Researcher: The target is an ADF-H domain-containing protein from Pichiaceae, and the binder is an antibody Fv.

Target sequence: MEAQIYNIDSNTYEIKFEESEYPIDSINSLIEELPDNSPRFIILSYPFESKDGRKVNPLIFIYWRPSTSKQDNKMLFAGCLDLFKDQVSASKFIEIVDEEEFEDLVDQIMQ

Starting design: VH: EVQLQQSGAELVRPGALVKLSCKASGFTFTKYAVHWVKQRPEQGLEWIGWILPGIGSSIYDPRFRGKASITADTSSNTAYLQLSSLTSEDAAVYYCATQVLEDDDIYFYWGQGTTLTVSA VL: DIQMTQSPSSLFASLGGKVTITCKASQDIYNDLAWFQHKPGKGPRLLIHYASTLEPGIPSRFSGSGSGRDYSFSISNLEPEDIATYYCLQMEILYTFGGGTKLEIK

Computed backbone of the complex, before any changes:
Amino acid sequence: MEAQIYNIDSNTYEIKFEESEYPIDSINSLIEELPDNSPRFIILSYPFESKDGRKVNPLIFIYWRPSTSKQDNKMLFAGCLDLFKDQVSASKFIEIVDEEEFEDLVDQIMQ
Amino acid sequence: EVQLQQSGAELVRPGALVKLSCKASGFTFTKYAVHWVKQRPEQGLEWIGWILPGIGSSIYDPRFRGKASITADTSSNTAYLQLSSLTSEDAAVYYCATQVLEDDDIYFYWGQGTTLTVSA
Amino acid sequence: DIQMTQSPSSLFASLGGKVTITCKASQDIYNDLAWFQHKPGKGPRLLIHYASTLEPGIPSRFSGSGSGRDYSFSISNLEPEDIATYYCLQMEILYTFGGGTKLEIK
């Protein structure tokens, strides 16, 4: 799997790729890269084999929106959400508001 | 000083279209959302939606999709609420507001309101 | 969508008394709740944000509390200027007003 994390520049309103020091190759490494008090847009590539033996690699848009985020950041990301969705042809959209919700993420992807 | 100056009262016919304006001053217009709120005496306050003028992106309550259109003109620091296919249920006072956020402090500034009357 | 249930819809109270107004959200809103005062002919006035933080210039006789889904707003030592309609506003997912509480003072 691969993940890319995007932030928004509060001065220019540009959606920008946020580089990580290491590749994000697991759900746990993704969680470790996420801030606990600020939203992020996440594009996840998650290859798996379906029950009928087909190899699939869906593109998942994850909206990380922790409830502890400051209001200006929540509004900024909410205002850009549809613009980002239009730019990304993801097969699924999943909103996550705390780290415990990642426990169900793989099941949601494979459904 | 933060000020929101709204356009004057409107009297319109059913089925018509109206565009209400909200001119902002005293803050960076492109930095903060401008909200629109509907007020009817028996229904209280209803949030319509908001716009981030720096992006031009608008967010709506589902009840107002297809009824309301929120836009902004950053060259004139003016936000607009357009209402279409007017009925008697659209007769209300409409407020614009801005939510100014500094650190953890929240400030709401409101326009004076615009009365919309829909006559048969 | 988050629904906000505000109670009561109206109140009668005496000068110098205390009133309490409640709002219940349909889900957790993590203290993203504000309280507004609305008087005829004026725009609403923010009194409290983040459930309990009093706005600058608002008298300390106004207070807010709560967490999760359940929030309360109180006015003590009621004065004639407190005659107004009061609203809660949740700001966690979109924005939703409570139904309002009309306060009248004898």

Where do they meet?

Modeller: The site centres on the target's helical residues from Gln71 to Cys80, flanked by Tyr13 on a strand and loop residues including Arg65, Ser67 and Lys70. All structures and outcomes here are computed, not measured. Binder residues carry HC or LC, for heavy or light chain, and numbering is sequential along each chain. Each variant is compared with the parent, the best design so far.

Researcher: What do HC K31F, LC Y30Q and LC D32E do? HC Lys31 grazes target Tyr13, LC Tyr30 rests on Ser67, and LC Asp32 forms a salt bridge with Lys74.

Modeller: Predicted affinity falls sharply, and no reliable pose emerges. The longer glutamate may misplace the bridge, but any of the three substitutions could be responsible.

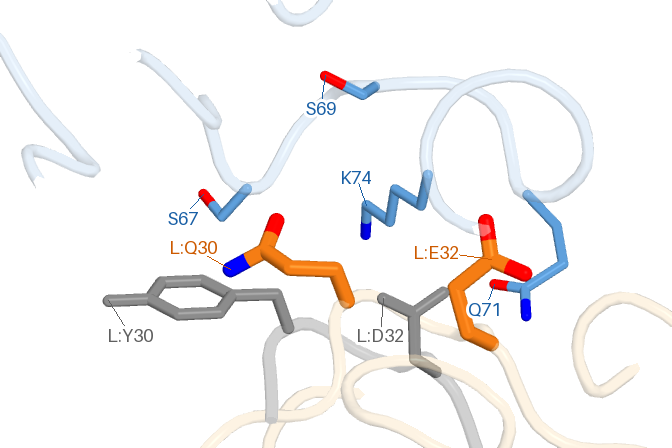
LC D32E and Y30Q near target Ser67 and Lys74, with old side chains gray, new ones orange and target residues blue. Throughout, dashed lines are the polar contacts of just the one model drawn; the text counts only contacts that most of the models share.

Researcher: And HC W50M, L52Y and D104R with LC Y30S? HC Trp50 covers target Met75, Ala78 and Gly79, HC Leu52 skims that helix, HC Asp104 pairs with Lys70, and LC Tyr30 meets Ser67.

Modeller: There is a large fall in predicted affinity, with the pose uncertain. Arginine could repel Lys70, and methionine lacks tryptophan's broad packing face.

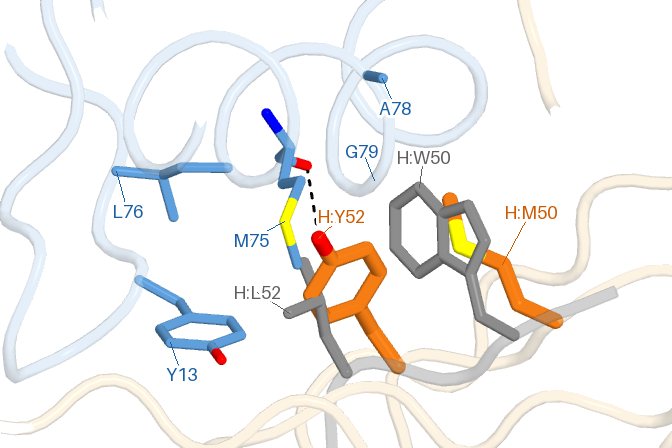
HC L52Y and W50M beside target Met75, Leu76 and Gly79.

Researcher: HC Leu101 lies against target Gln71 and Asp72, while HC Asp104 bridges to Lys70. What about HC L101R with D104I?

Modeller: Predicted affinity falls steeply. The new contacts are unresolved, but isoleucine cannot form a salt bridge, which plausibly contributes.

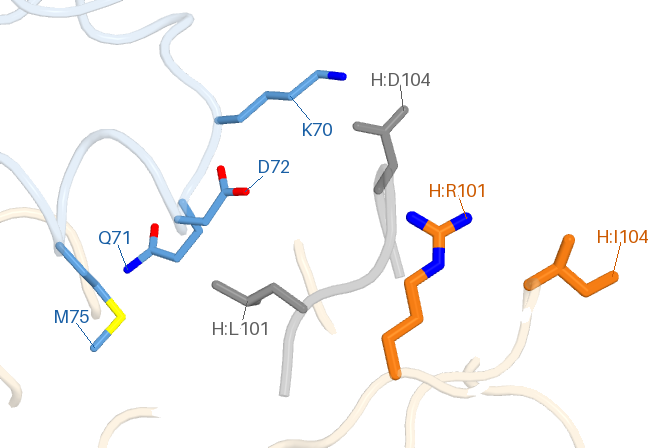
HC L101R and D104I, overlaid on the parent's pose, near target Lys70, Gln71 and Asp72.

Researcher: Take HC K31W, H35W and L52V with LC Y95T. The original HC residues brush target Tyr13, Met75 and the helix around Leu76, respectively; LC Tyr95 hydrogen-bonds to Gln71.

Modeller: This variant falls far below the parent in predicted affinity and cannot be placed reliably. Threonine may not reach Gln71, and two tryptophans could crowd the interface.

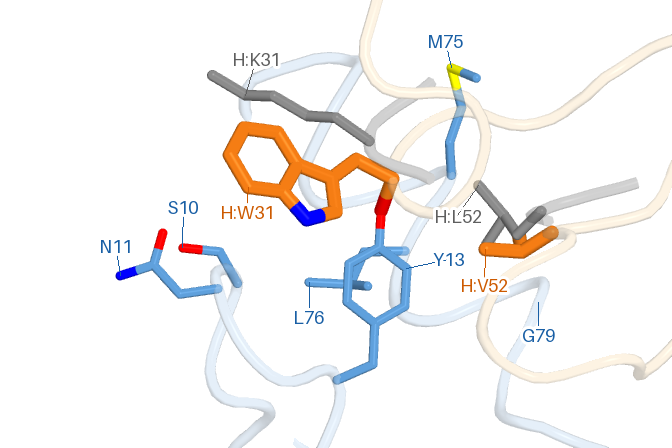
HC L52V and K31W near target Tyr13, Met75 and Leu76.

Researcher: How about HC S57I and L101F with LC Y30I and D32S? HC Ser57 hydrogen-bonds to target Gly79's backbone, HC Leu101 contacts Gln71 and Asp72, and the LC pair meet Ser67 and Lys74.

Modeller: Predicted affinity falls. No dependable pose shows why, though giving up both a hydrogen-bonding hydroxyl and a paired charge is probably costly.

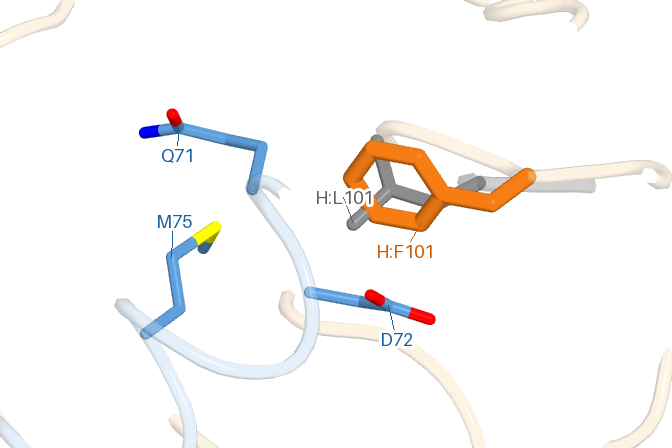
HC L101F beside target Gln71, Asp72 and Met75.

Researcher: HC K31G and L52P replace residues lightly touching target Tyr13 and the helix, respectively. What follows?

Modeller: A steep fall in predicted affinity, with no trustworthy pose. Glycine loosens a backbone and proline restricts it, so the loops may change shape.

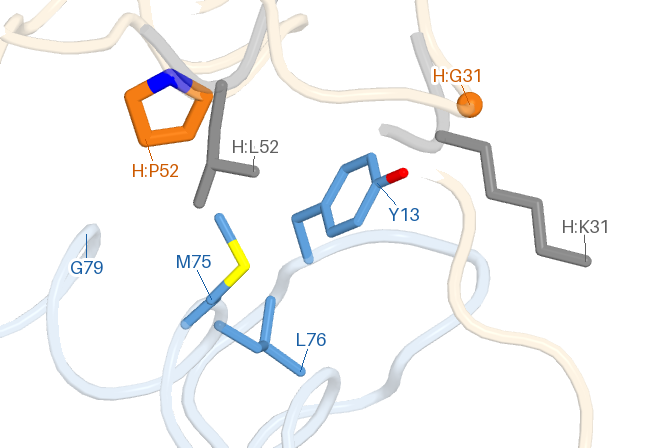
HC L52P and K31G, overlaid on the parent's pose, near target Tyr13 and Leu76.

Researcher: What of HC L52K and D104G with LC Y30W and Y95E? In order, the old residues skim the target helix, pair with Lys70, contact Ser67 and hydrogen-bond to Gln71.

Modeller: Predicted affinity falls heavily, and the placement is unclear. Possible causes include losing Lys70's partner and bringing a charge beside nonpolar Met75 and Leu76.

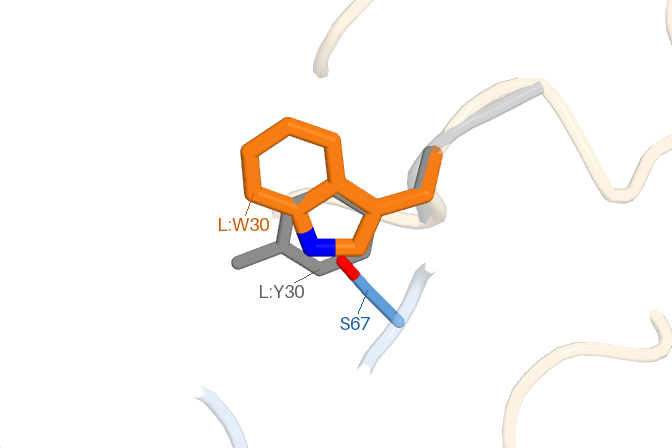
LC Y30W, overlaid on the parent's pose, beside target Ser67.

Researcher: HC Gly54 scarcely reaches target Tyr13, and HC Ser57 touches Gly79 and bonds to its backbone. How do HC G54P and S57N fare?

Modeller: Predicted affinity holds about level, so the parent stays. Proline packs against Tyr13 and asparagine keeps the bond, but LC Met91 loses its backbone hydrogen bond to Gln71. Gains and losses may cancel.

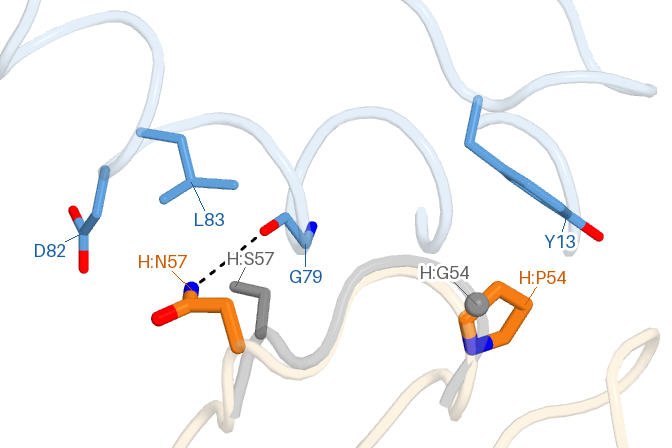
HC S57N and G54P near target Tyr13 and Gly79.

Researcher: And HC L101N with LC E92D? HC Leu101 contacts target Gln71 and Asp72; LC Glu92 bridges to Arg65 and Lys74.

Modeller: Predicted affinity rises, making this the parent. Asparagine keeps the packing and adds a hydrogen bond to Asp72, aspartate retains both bridges, and LC Ile93 now meets Arg65. An amide probably suits these polar neighbours better than leucine, though neither substitution is isolated.

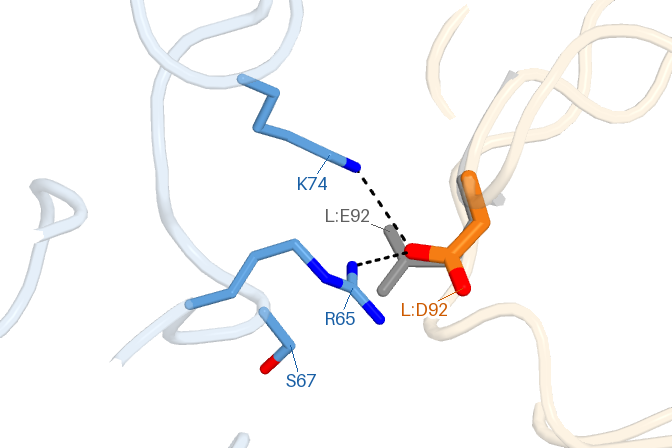
LC E92D beside target Arg65 and Lys74.

Researcher: HC Gln99 lies against target Met75, and LC Tyr30 against Ser67 and Val97. What happens with HC Q99V and LC Y30F?

Modeller: Predicted affinity falls. Phenylalanine keeps both contacts, whereas valine leaves Met75 and only grazes Asp72. Lost reach or the missing tyrosine hydroxyl may outweigh packing gained elsewhere.

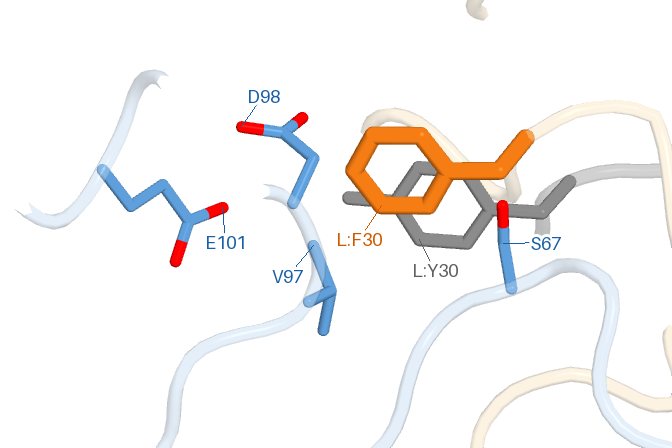
LC Y30F near target Ser67 and Val97.

Researcher: What about HC I106L with LC Y95K? HC Ile106 presses on target Gln71, and LC Tyr95 hydrogen-bonds to it.

Modeller: The fall in predicted affinity is large, leaving no convincing pose. Disturbing two partners of Gln71 together is a plausible cause.

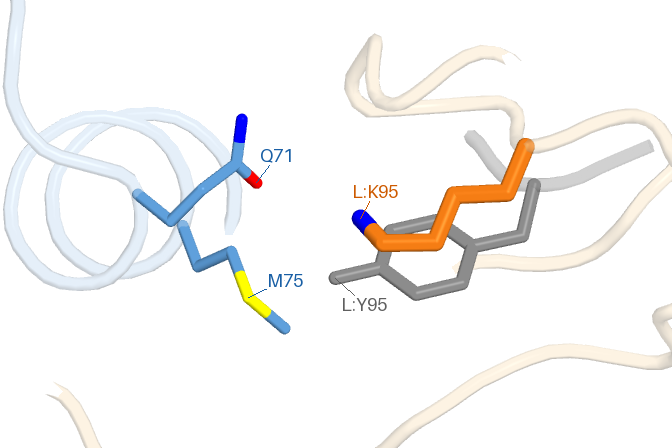
LC Y95K beside target Gln71 and Met75.

Researcher: Consider HC T30P and I55V. HC Thr30 hydrogen-bonds through its backbone to target Tyr13, which HC Ile55 also touches.

Modeller: Predicted affinity rises, and both carry forward. Proline keeps the bond, valine contacts Tyr13 and Cys80, and HC Leu52 settles against Leu76, though HC Ser57 loses its Gly79 packing. A stiffer loop or a closer nonpolar fit could explain it.

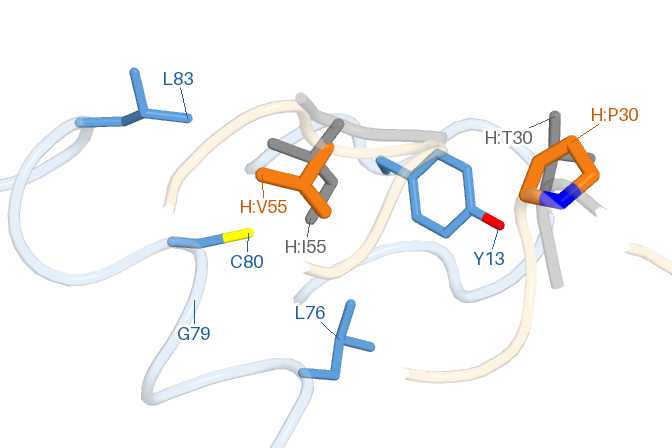
HC I55V and T30P near target Tyr13 and Cys80.

Researcher: And HC K31R, Y32H and V34T? HC Lys31 brushes target Tyr13; the other two have no stable target contact.

Modeller: With these, predicted affinity rises, giving a new parent. Arginine hydrogen-bonds to the backbones of target Ser10 and Asn11, and HC Ile59 gains contact with Gly79. Arginine's multiple donors probably suit that loop, although histidine and threonine, still without steady contacts, could help indirectly.

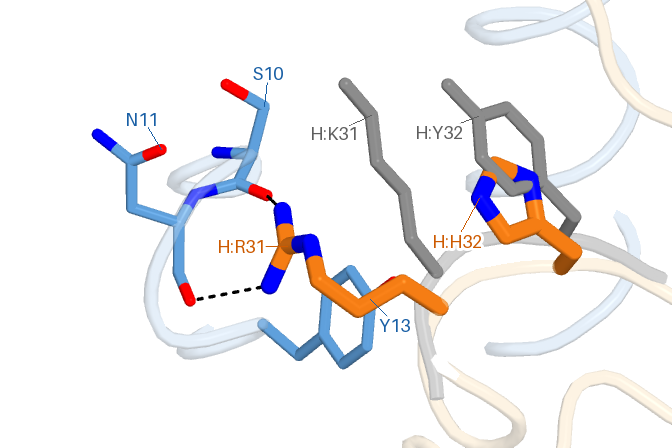
HC K31R and Y32H near target Ser10, Asn11 and Tyr13.

Researcher: How do HC P30L, R31W and V55F fare with LC Y30T? HC Pro30 now just grazes target Tyr13, HC Arg31 bonds to Ser10 and Asn11, HC Val55 contacts Tyr13 and Cys80, and LC Tyr30 meets Ser67.

Modeller: Predicted affinity falls sharply, without a reliable pose. Tryptophan is unlikely to reproduce arginine's bonds, and phenylalanine may be too bulky beside Tyr13.

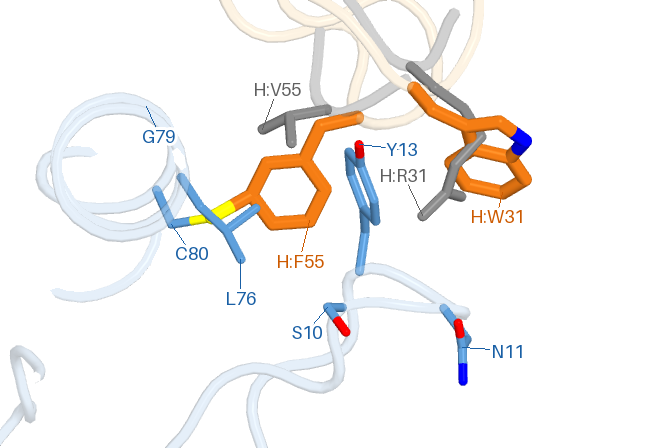
HC V55F and R31W near target Ser10, Asn11, Tyr13 and Cys80.

Researcher: Take HC V55L and V100I with LC N31S and I93T. HC Val55 touches target Tyr13 and Cys80, LC Ile93 lies against Arg65, and the others lack steady contacts.

Modeller: Predicted affinity rises, and all four enter the parent. Leucine adds Gly79 to its contacts, threonine hydrogen-bonds to Arg65, and HC Leu52 shifts from Leu76 to Tyr13. Fuller packing and the polar bond may both help; the other two substitutions still make no lasting contact.

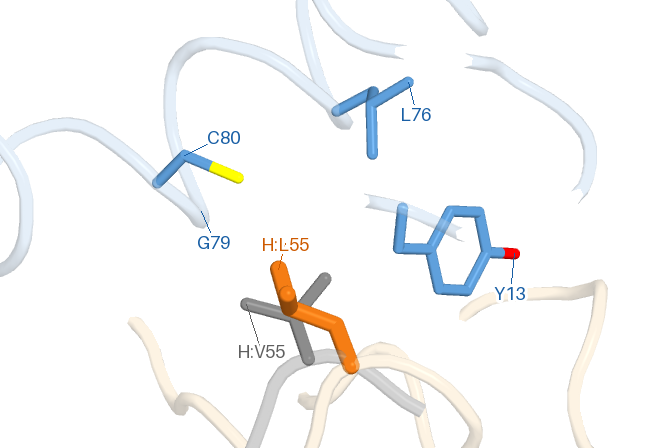
HC V55L beside target Tyr13, Gly79 and Cys80.

Researcher: What of HC I59E and D104S with LC D92K? HC Ile59 rests on target Gly79, HC Asp104 pairs with Lys70, and LC Asp92 with Arg65 and Lys74.

Modeller: Predicted affinity falls a long way. Those salt bridges vanish, and glutamate only skims Ala78. Lysine keeps a backbone bond to Arg65 but brings positive charge beside it, so repulsion probably compounds the loss.

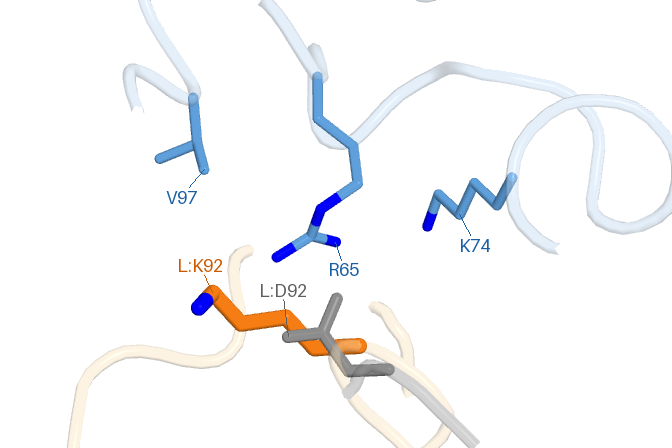
LC D92K near target Arg65 and Lys74.

Researcher: And HC I59E with D103N? HC Ile59 contacts target Gly79, while HC Asp103 hardly reaches Lys70.

Modeller: Again predicted affinity falls steeply. Glutamate sits near the like charge of target Asp82, and asparagine stays marginal to Lys70. Both variants with HC I59E suggest an acid is unwelcome there, though neither isolates it.

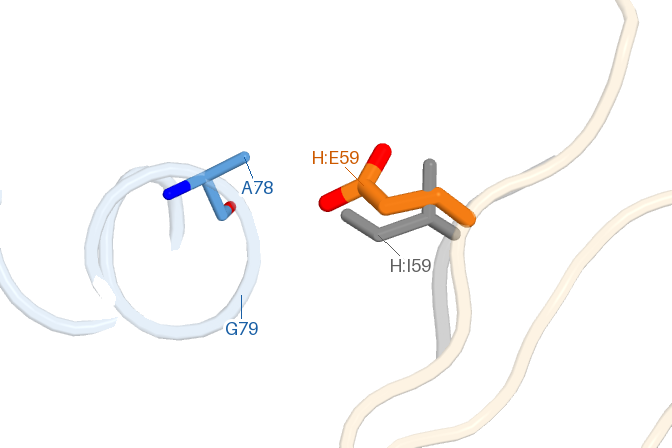
HC I59E beside target Ala78 and Gly79.

Researcher: How about HC R31K and G54P with LC D92E and T93L? HC Arg31 bonds to target Ser10 and Asn11, HC Gly54 grazes Tyr13, LC Asp92 bridges to Arg65 and Lys74, and LC Thr93 bonds to Arg65.

Modeller: Predicted affinity falls. Proline contacts Tyr13 and glutamate keeps the bridges, but lysine and leucine lose their predecessors' hydrogen bonds, which likely matters more.

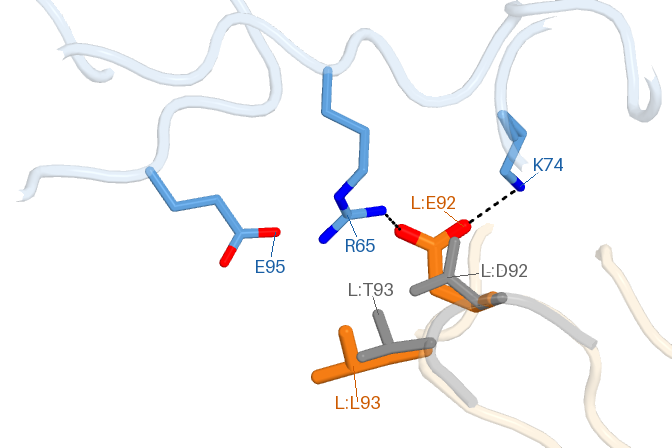
LC D92E and T93L near target Arg65, Lys74 and Glu95.

Researcher: Which design is best overall?

Modeller: The one carrying HC T30P, K31R, Y32H, V34T, I55L, V100I and L101N, with LC N31S, E92D and I93T. Its predicted affinity is far above the starting design's, and its interface is modelled with confidence.

Final design: VH: EVQLQQSGAELVRPGALVKLSCKASGFTFPRHATHWVKQRPEQGLEWIGWILPGLGSSIYDPRFRGKASITADTSSNTAYLQLSSLTSEDAAVYYCATQINEDDDIYFYWGQGTTLTVSA VL: DIQMTQSPSSLFASLGGKVTITCKASQDIYSDLAWFQHKPGKGPRLLIHYASTLEPGIPSRFSGSGSGRDYSFSISNLEPEDIATYYCLQMDTLYTFGGGTKLEIK

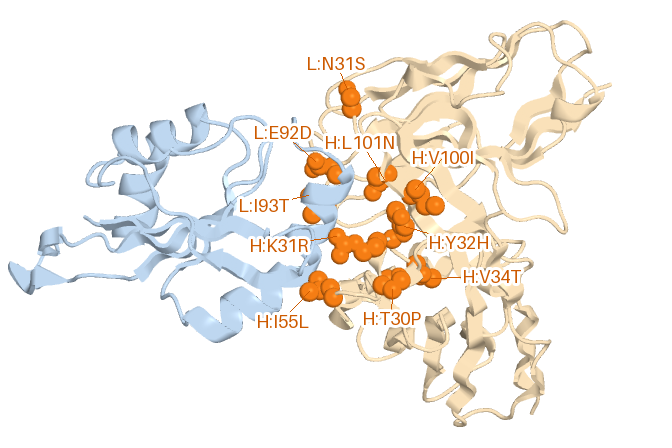
The final complex, with the target pale blue, the binder pale orange and side chains that differ from the start as orange spheres.

Researcher: So what does this target want from a binder?

Modeller: The predictions favor acids facing its basic residues: HC Asp104 at Lys70, LC Asp32 at Lys74, and LC Asp92 at Arg65 and Lys74. They favor hydrogen bonding from HC Arg31 to the Ser10 and Asn11 backbones, HC Ser57 to Gly79, LC Thr93 to Arg65 and LC Tyr95 to Gln71, with compact, polar HC Asn101 beside Asp72. For packing, they favor HC Trp50 and Gln99 on Met75, and aliphatic HC Leu52, Leu55 and Ile59 across the patch formed by Tyr13, Gly79 and Cys80.

They disfavor removing or reversing those acids, putting charge at HC 52 or 59, placing aromatics at HC 31, and replacing LC Tyr95. Because the substitutions come in groups, each single-position preference remains an inference.